# A minibinder against an alphaproteobacterial response regulator

The target was a response regulator from Alphaproteobacteria, possibly a single domain of a larger protein.

Target sequence: MQKKILIVEDNALNLRLFNDLLAAEGYDTVTSNGEGDIAGLARTTRPDLIVMDMRLAQNDGLETTRRIKRDETTRAIPVIAITGCAMAGDEERIMATGCADYLTKPVTLQGFLSSVRRHMH

The site was a largely helical surface. It combined nonpolar residues (Leu13, Leu17, Phe18, Leu21, Ala24, Leu109) with charged ones (Arg16, Asp20, Glu25) and a loop running from Pro106 to Thr108. The binder, 69 residues long, faced it with its second and third helices.

Starting design: MEEVLRRLEKWNPTPEERRLVRIFVERDFKLAEEMGLGEEEMPDFMEFLLALTIHKLHLARRRGVPFQP

The two are predicted to dock like this:
């Protein structure tokens, strides 16, 4: 059975790159530009892993992750956070939401794939 | 854009592989310009795009299929 990844990113260029990479790796992908009910999308699509850009124009990626982790139907889904900030305290705030991992921008291809593979059940 | 093509050469692309990379990288570079990607952000975008292009080339060669960027 093909593993499914939900990619949440409001930057169309990044979304395209991540989707293209993960599809080339053989994953089924669901994309979101970060608008609307992302936690609801996770419930209905039931991905095996979520890649979440923490800076979304319309929503707060941290709060969205908290919602996913509070919901018994989705809380087991590993979330990999992508962040533009590596300042002191940011890692702690991100990991406190229940993320499995976080990646700082600029994201490298190998770092991205390694994290996905490491956390894919 | 020309940097991506120049770095691709060390992977010995066939003429068809080079042609396809040019078409698709030019498309993505144009899209980045149209969306207003700044001078500070463009190098990171292009670096990821290069890495992705090379990755797909290696996948195609490993799988014994034509390259599809």
């Amino acid at each position: 059975m093909q593993k499914k990844i939900l990619i949440v990113e409001d930057n169309a260029l990044n979304l395209r790159l991540f989707n293209d990479l993960l599809a080339a790796e053989g994953y089924d992908t669901v994309t979101s530009n970060g608008e609307g009910d992302i936690a609801g999308l996770a419930r209905t699509t039931r991905p095996d892993l979520i890649v979440m850009d923490m800076r979304l124009a319309q929503n707060d990626g941290l709060e969205t992750t908290r919602r996913i982790k509070r919901d018994e139907t989705t809380r087991a889904i590993p979330v990999i956070a992508i962040t533009g900030c590596a300042m002191a305290g940011d890692e702690e705030r991100i990991m406190a939401t229940g993320c499995a991992d976080y990646l700082t921008k600029p994201v490298t291809l190998q770092g991205f794939l390694s994290s996905v593979r490491r956390h894919m059940h | 854009m020309e940097e991506v093509l120049r770095r691709l050469e060390k992977w010995n692309p066939t003429p068809e592989e080079r042609r396809l990379v040019r078409i698709f990288v030019e498309r993505d570079f144009k899209l980045a310009e149209e969306m207003g990607l700044g001078e500070e952000e463009m190098p990171d975008f292009m670096e990821f795009l290069l890495a992705l292009t090379i990755h797909k080339l290696h996948l195609a060669r490993r799988r014994g299929v034509p390259f599809q960027p």

All structures and outcomes here were computed, and no affinity was measured. Each variant was built on and compared with the parent, the best design up to that point.

## Helix 3 and the leucine patch

The first mutation was Phe45→Ala, at a helix 3 position that rested on the target's Leu13 and Leu17. In terms of predicted binding, it made the binder inferior to the parent. Alanine only grazed those leucines, and new contacts from helix 2 apparently did not make up for the missing ring.

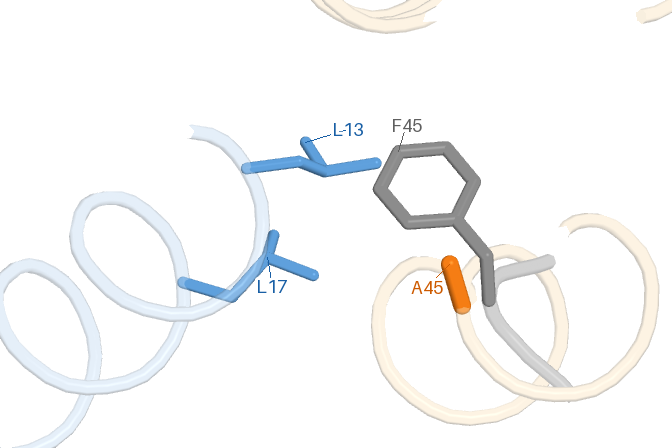
Phe45→Ala beside target Leu13 and Leu17, with the old side chain gray, the new one orange and target residues blue. Throughout, dashed lines are the polar contacts of just the one model drawn; some don't hold up in repeat predictions, and the text doesn't count them.

Phe48→Ile replaced a ring lodged among the target's Leu17, Phe18, Val107, Thr108 and Leu109. This mutation greatly weakened the predicted interaction, and no reliable complex emerged. Isoleucine is nonpolar too, but its shorter, branched shape probably could not fill the same space.

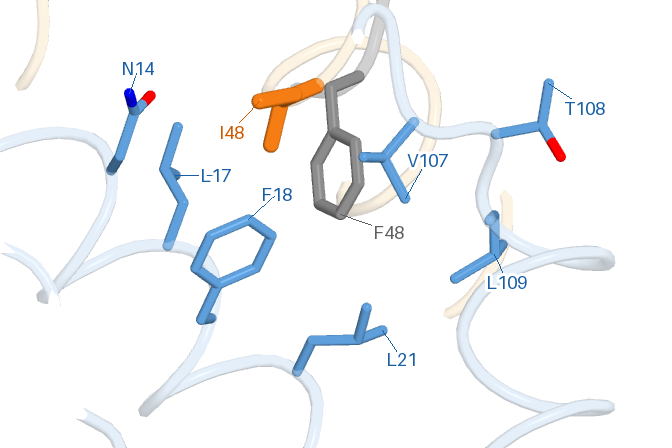
Phe48→Ile among target Leu17, Phe18, Val107, Thr108 and Leu109.

Met35→Lys/Phe48→Leu changed that ring again, together with a helix 2 methionine lying against the target's Ala12 and Leu13. In the model, the pair appeared to leave the binder far worse at binding, with its placement uncertain. Either a charge beside nonpolar residues or the loss of the ring could have been responsible.

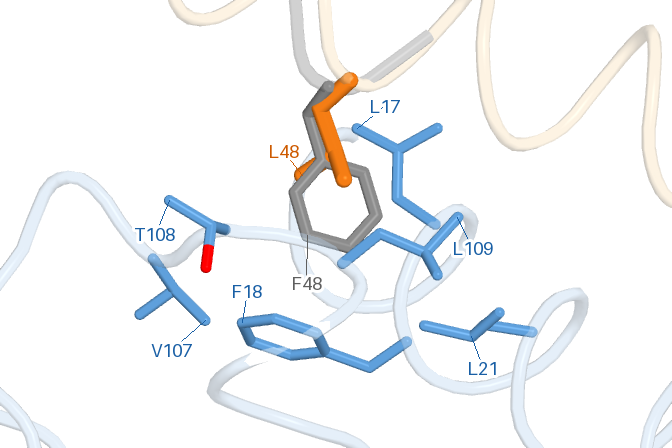
Phe48→Leu near target Leu17, Phe18, Leu21 and Leu109.

Phe45→Met/Phe48→Tyr altered both phenylalanines that touched the target's Leu17. Predicted binding was far inferior to the parent's, without a trustworthy pose. Methionine offers no flat face and tyrosine brings a hydroxyl that is costly to bury, but their effects could not be separated.

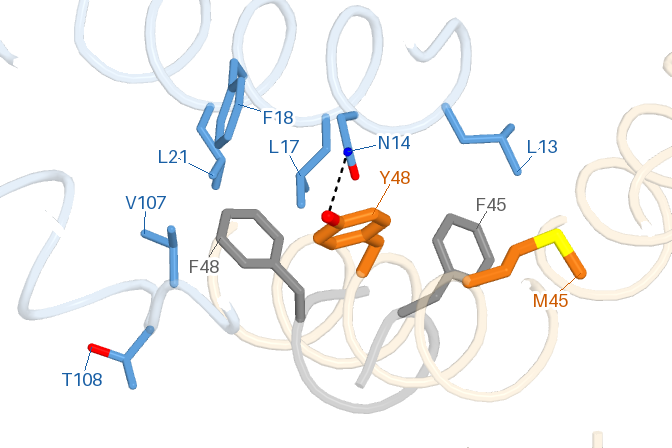
Phe45→Met/Phe48→Tyr near target Leu13, Leu17, Phe18 and Val107.

Ala51→Phe enlarged a small helix 3 residue that met the target's Leu109. It sharply weakened the computed interaction and gave no dependable docking. The helix probably sat too close to Leu109 to admit a ring. The starting design remained the parent.

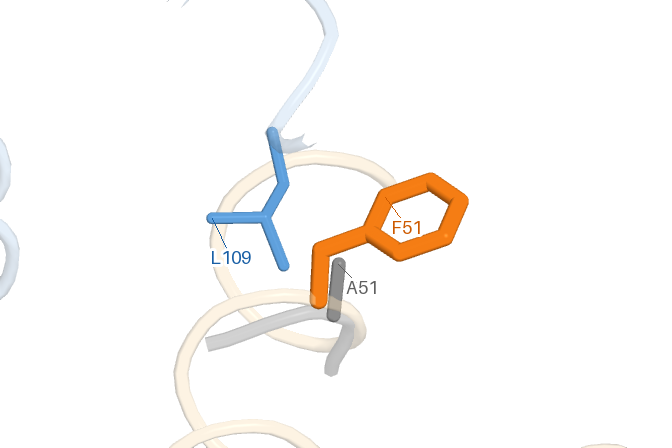
Ala51→Phe beside target Leu109.

## The charged edges

Leu5→Phe/Arg27→Asp paired a helix 1 position that had no lasting target contact with a helix 2 arginine close to the target's Arg16. In the model, this left the binder better at binding, and the variant became the parent. Neither new residue touched the target consistently, though the binder's Leu31 now reached Arg16. Relief of repulsion between the arginines was plausible, but this variant alone could not assign the credit.

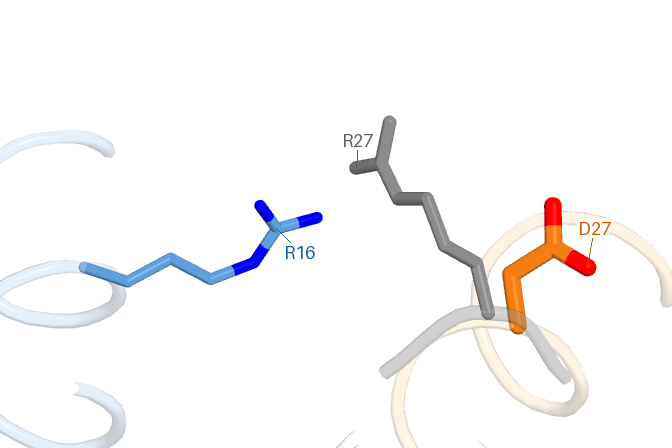
Arg27→Asp near target Arg16.

His55→Ala removed a helix 3 side chain that hydrogen-bonded to the target's Glu25 and leaned on Leu109. The binder was predicted to be far inferior to the parent, and its position was unresolved. Alanine presumably could provide neither the hydrogen bond nor the reach.

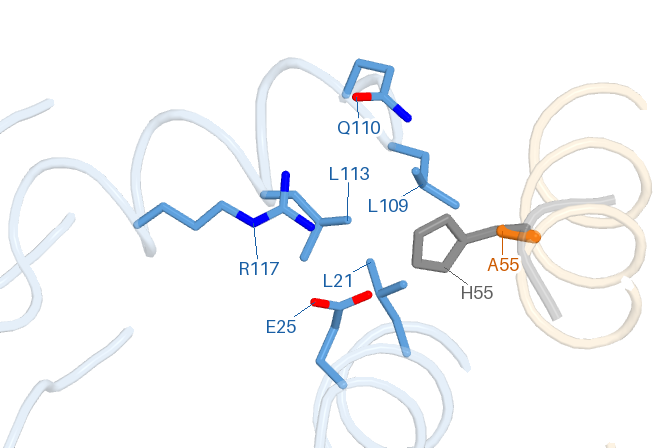
His55→Ala, laid onto the parent's pose, near target Leu21, Glu25 and Leu109.

His55→Ile put a larger nonpolar residue at the same spot between the target's Glu25 and Leu109. It greatly weakened the modelled interaction, again without a credible complex. Taken with the alanine result, this suggested that the position needed histidine's polar ring, for which nonpolar bulk was no substitute.

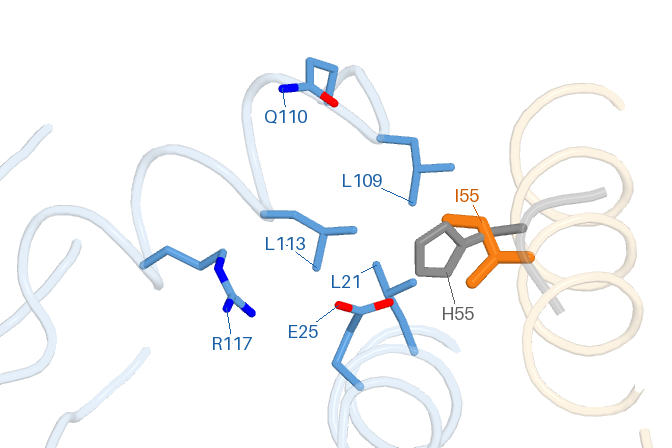
His55→Ile near target Leu21, Glu25 and Leu109.

Pro43→Arg changed a helix 3 residue with no persistent target contact. The binder appeared better at binding in the model, and the mutation was carried forward. Arg43 also stayed clear of the target. Elsewhere, the binder's Asp27 gained a backbone hydrogen bond to Arg16, and Leu31 and Leu52 met Ala12 and Leu17 respectively, while some contacts with Leu13 and Leu21 lapsed. The contacts gave no clear explanation, though replacing proline may have subtly altered the helix.

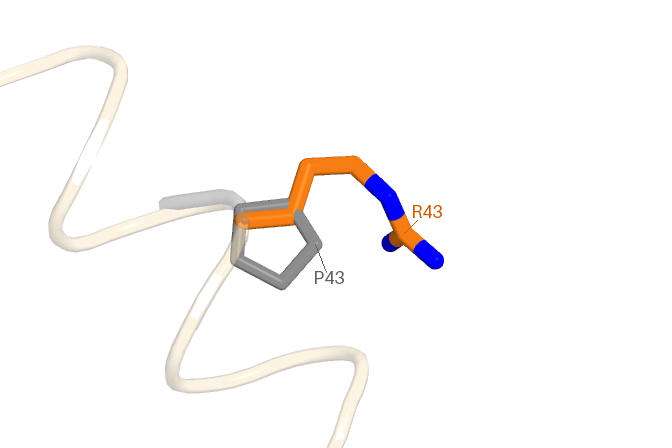
Pro43→Arg, with no target residue close enough to be drawn.

Asp27→Arg restored the original residue where the parent had that backbone hydrogen bond to the target's Arg16. Predicted binding was inferior to the parent's. The like charges were neighbours again, and the binder's Leu31 lost Ala12 and Arg16. This isolated position 27 and supported the idea that aspartate had helped by removing repulsion.

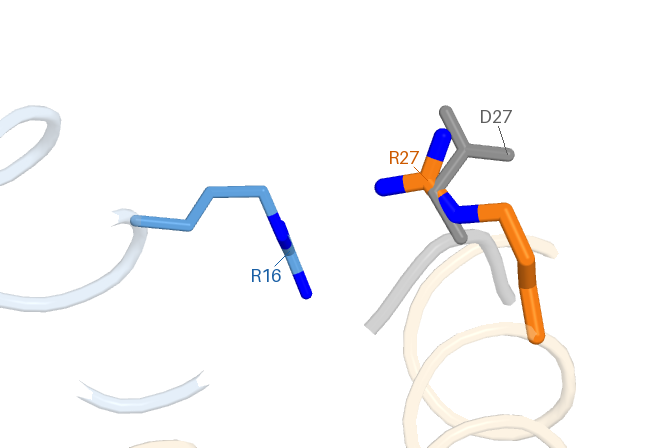
Asp27→Arg near target Arg16.

Lys56→Phe replaced a helix 3 lysine that lay against the target's Asp20 and formed a salt bridge with it. The mutation severely weakened the predicted interaction, leaving no convincing pose. A bulky, uncharged ring was probably a poor neighbour for the carboxylate.

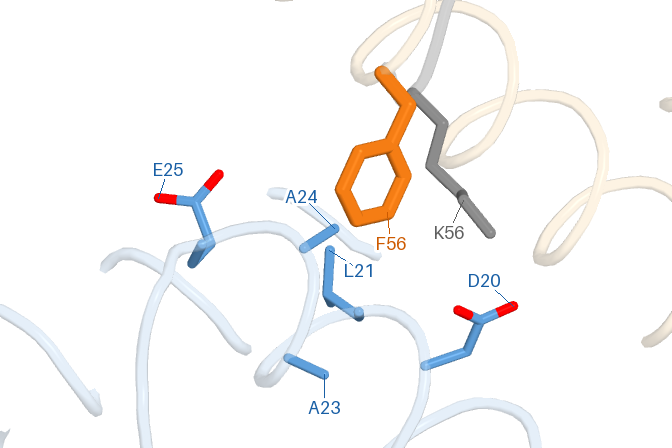
Lys56→Phe, laid onto the parent's pose, near target Asp20, Leu21 and Ala24.

## Along the target helix from Leu13 to Glu25

Leu52→His changed a helix 3 residue nestled against the target's Leu17, Leu21 and Leu109. In the model, it left the binder much worse at binding. Histidine kept Leu21 and Leu109 but touched Asp20 in place of Leu17, and the binder's Arg63 lost its hydrogen bond to the Ala24 backbone. A polar ring likely suited this leucine-lined spot poorly.

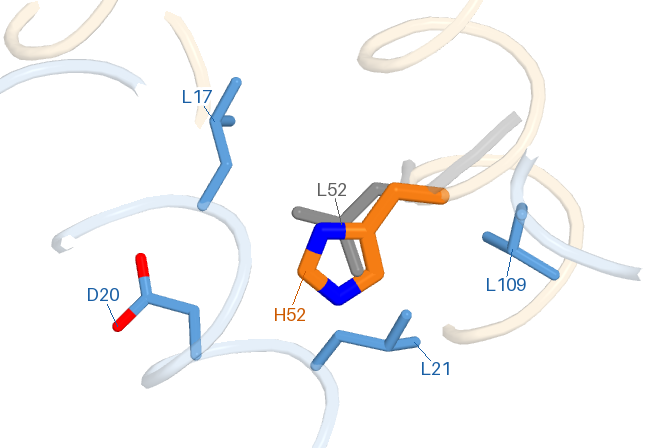
Leu52→His among target Leu17, Asp20, Leu21 and Leu109.

Ala32→Ile/Leu59→Met combined a helix 2 residue that brushed the target's Leu13 with a helix 3 residue resting on Ala24. The variant was predicted to be far inferior to the parent. Ile32 still only skimmed Leu13, Met59 shifted to Glu25, and the hydrogen bonds from the binder's Asp27 and Arg63 disappeared. The binder may have been unseated slightly, but neither mutation could be singled out.

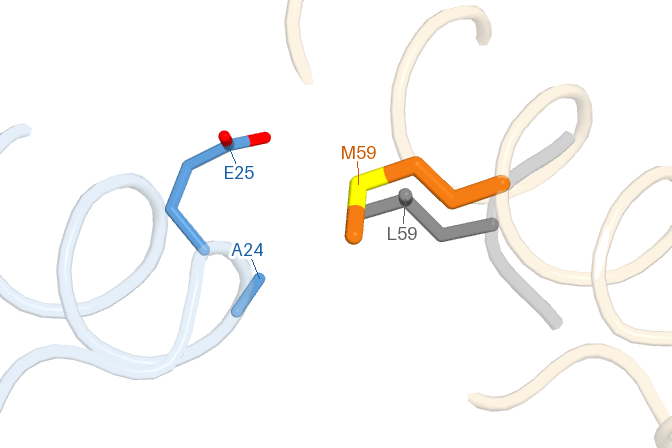
Leu59→Met near target Ala24 and Glu25.

Phe45→Tyr added a hydroxyl to the ring covering the target's Leu13 and Leu17. It weakened the computed interaction by a wide margin. Tyrosine kept both contacts and other binder residues gained some, but Asp27 lost its bond to Arg16, and Leu31 lost Ala12 and Arg16. The hydroxyl may have been hard to accommodate and disturbed helix 2. With the alanine result, this pointed to a need for a large, wholly nonpolar side chain.

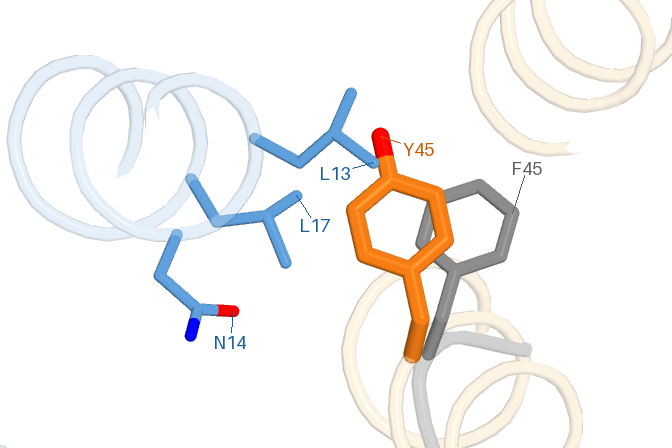
Phe45→Tyr near target Leu13, Asn14 and Leu17.

Asp28→Tyr gave up a salt bridge between helix 2 and the target's Arg16. In the model, it left the binder better at binding, and this variant became the parent. Tyrosine lay across Leu13, Arg16 and Leu17, hydrogen-bonding to Asp20 and to the backbone of Arg16 and Leu17. The binder's Ala32, Phe48 and Leu49 also gained leucine contacts, although Asp27's backbone bond and some Leu31 contacts were lost. Tyrosine probably suited this boundary because its ring covered nonpolar surface while its hydroxyl found polar partners.

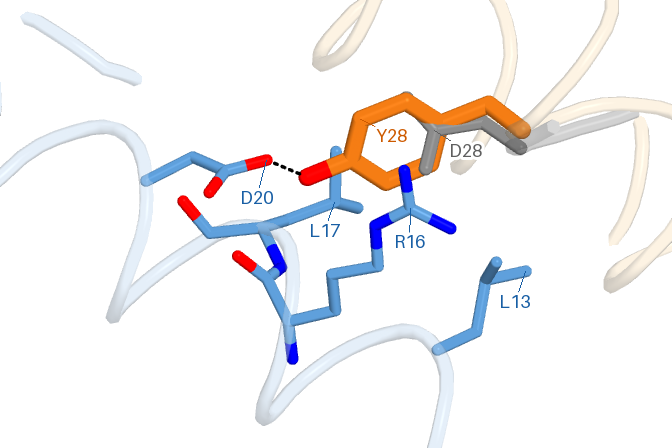
Asp28→Tyr near target Leu13, Arg16, Leu17 and Asp20.

Leu52→Asn replaced a leucine that now touched the target's Leu17, Asp20 and Leu21. Predicted binding was far inferior to the parent's. Asparagine retained only Leu21, and the binder's Tyr28 lost its bond to the Leu17 backbone. As with histidine, a polar side chain seemed unable to cover this nonpolar patch.

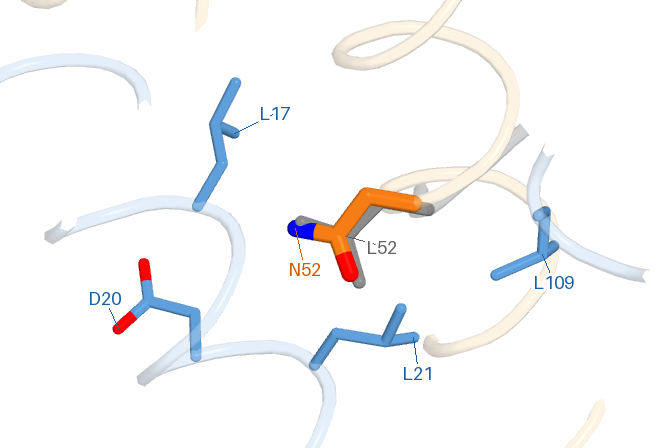
Leu52→Asn near target Leu17, Asp20, Leu21 and Leu109.

## The resulting interface

The best design carried Leu5→Phe/Arg27→Asp/Asp28→Tyr/Pro43→Arg. It was predicted to bind far better than the starting design, with a confidently modelled interface in which the binder's Asp27 formed a salt bridge with the target's Arg16.

Final design: MEEVFRRLEKWNPTPEERRLVRIFVEDYFKLAEEMGLGEEEMRDFMEFLLALTIHKLHLARRRGVPFQP

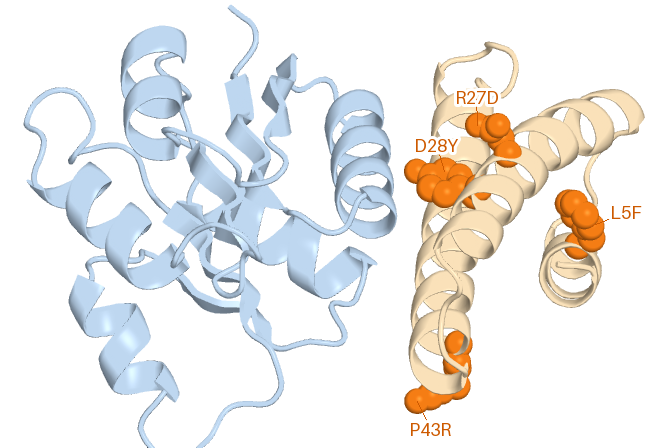
The final complex, with the target pale blue, the binder pale orange and the side chains that differ from the start as orange spheres.

The predictions favored a closely fitted nonpolar core on binder helix 3: Phe45 over the target's Leu13, Phe48 between Leu17, Phe18 and residues 107–109, a small Ala51 against Leu109, and Leu52 on Leu17 and Leu21. Around that core, they favored side chains matched to the target's charges: histidine at binder position 55 for Glu25, lysine over phenylalanine at 56 near Asp20, aspartate at 27 for Arg16, and tyrosine at 28 to span the leucines and Asp20. Arginine was also preferred to proline at 43, for unclear reasons, while Phe5 was never tested alone.

The changes to avoid, by these predictions, were shrinking either core phenylalanine, adding polarity at 45 or 52, adding bulk at 51, making 55 or 56 nonpolar, and placing a positive charge at 27 beside the target's Arg16.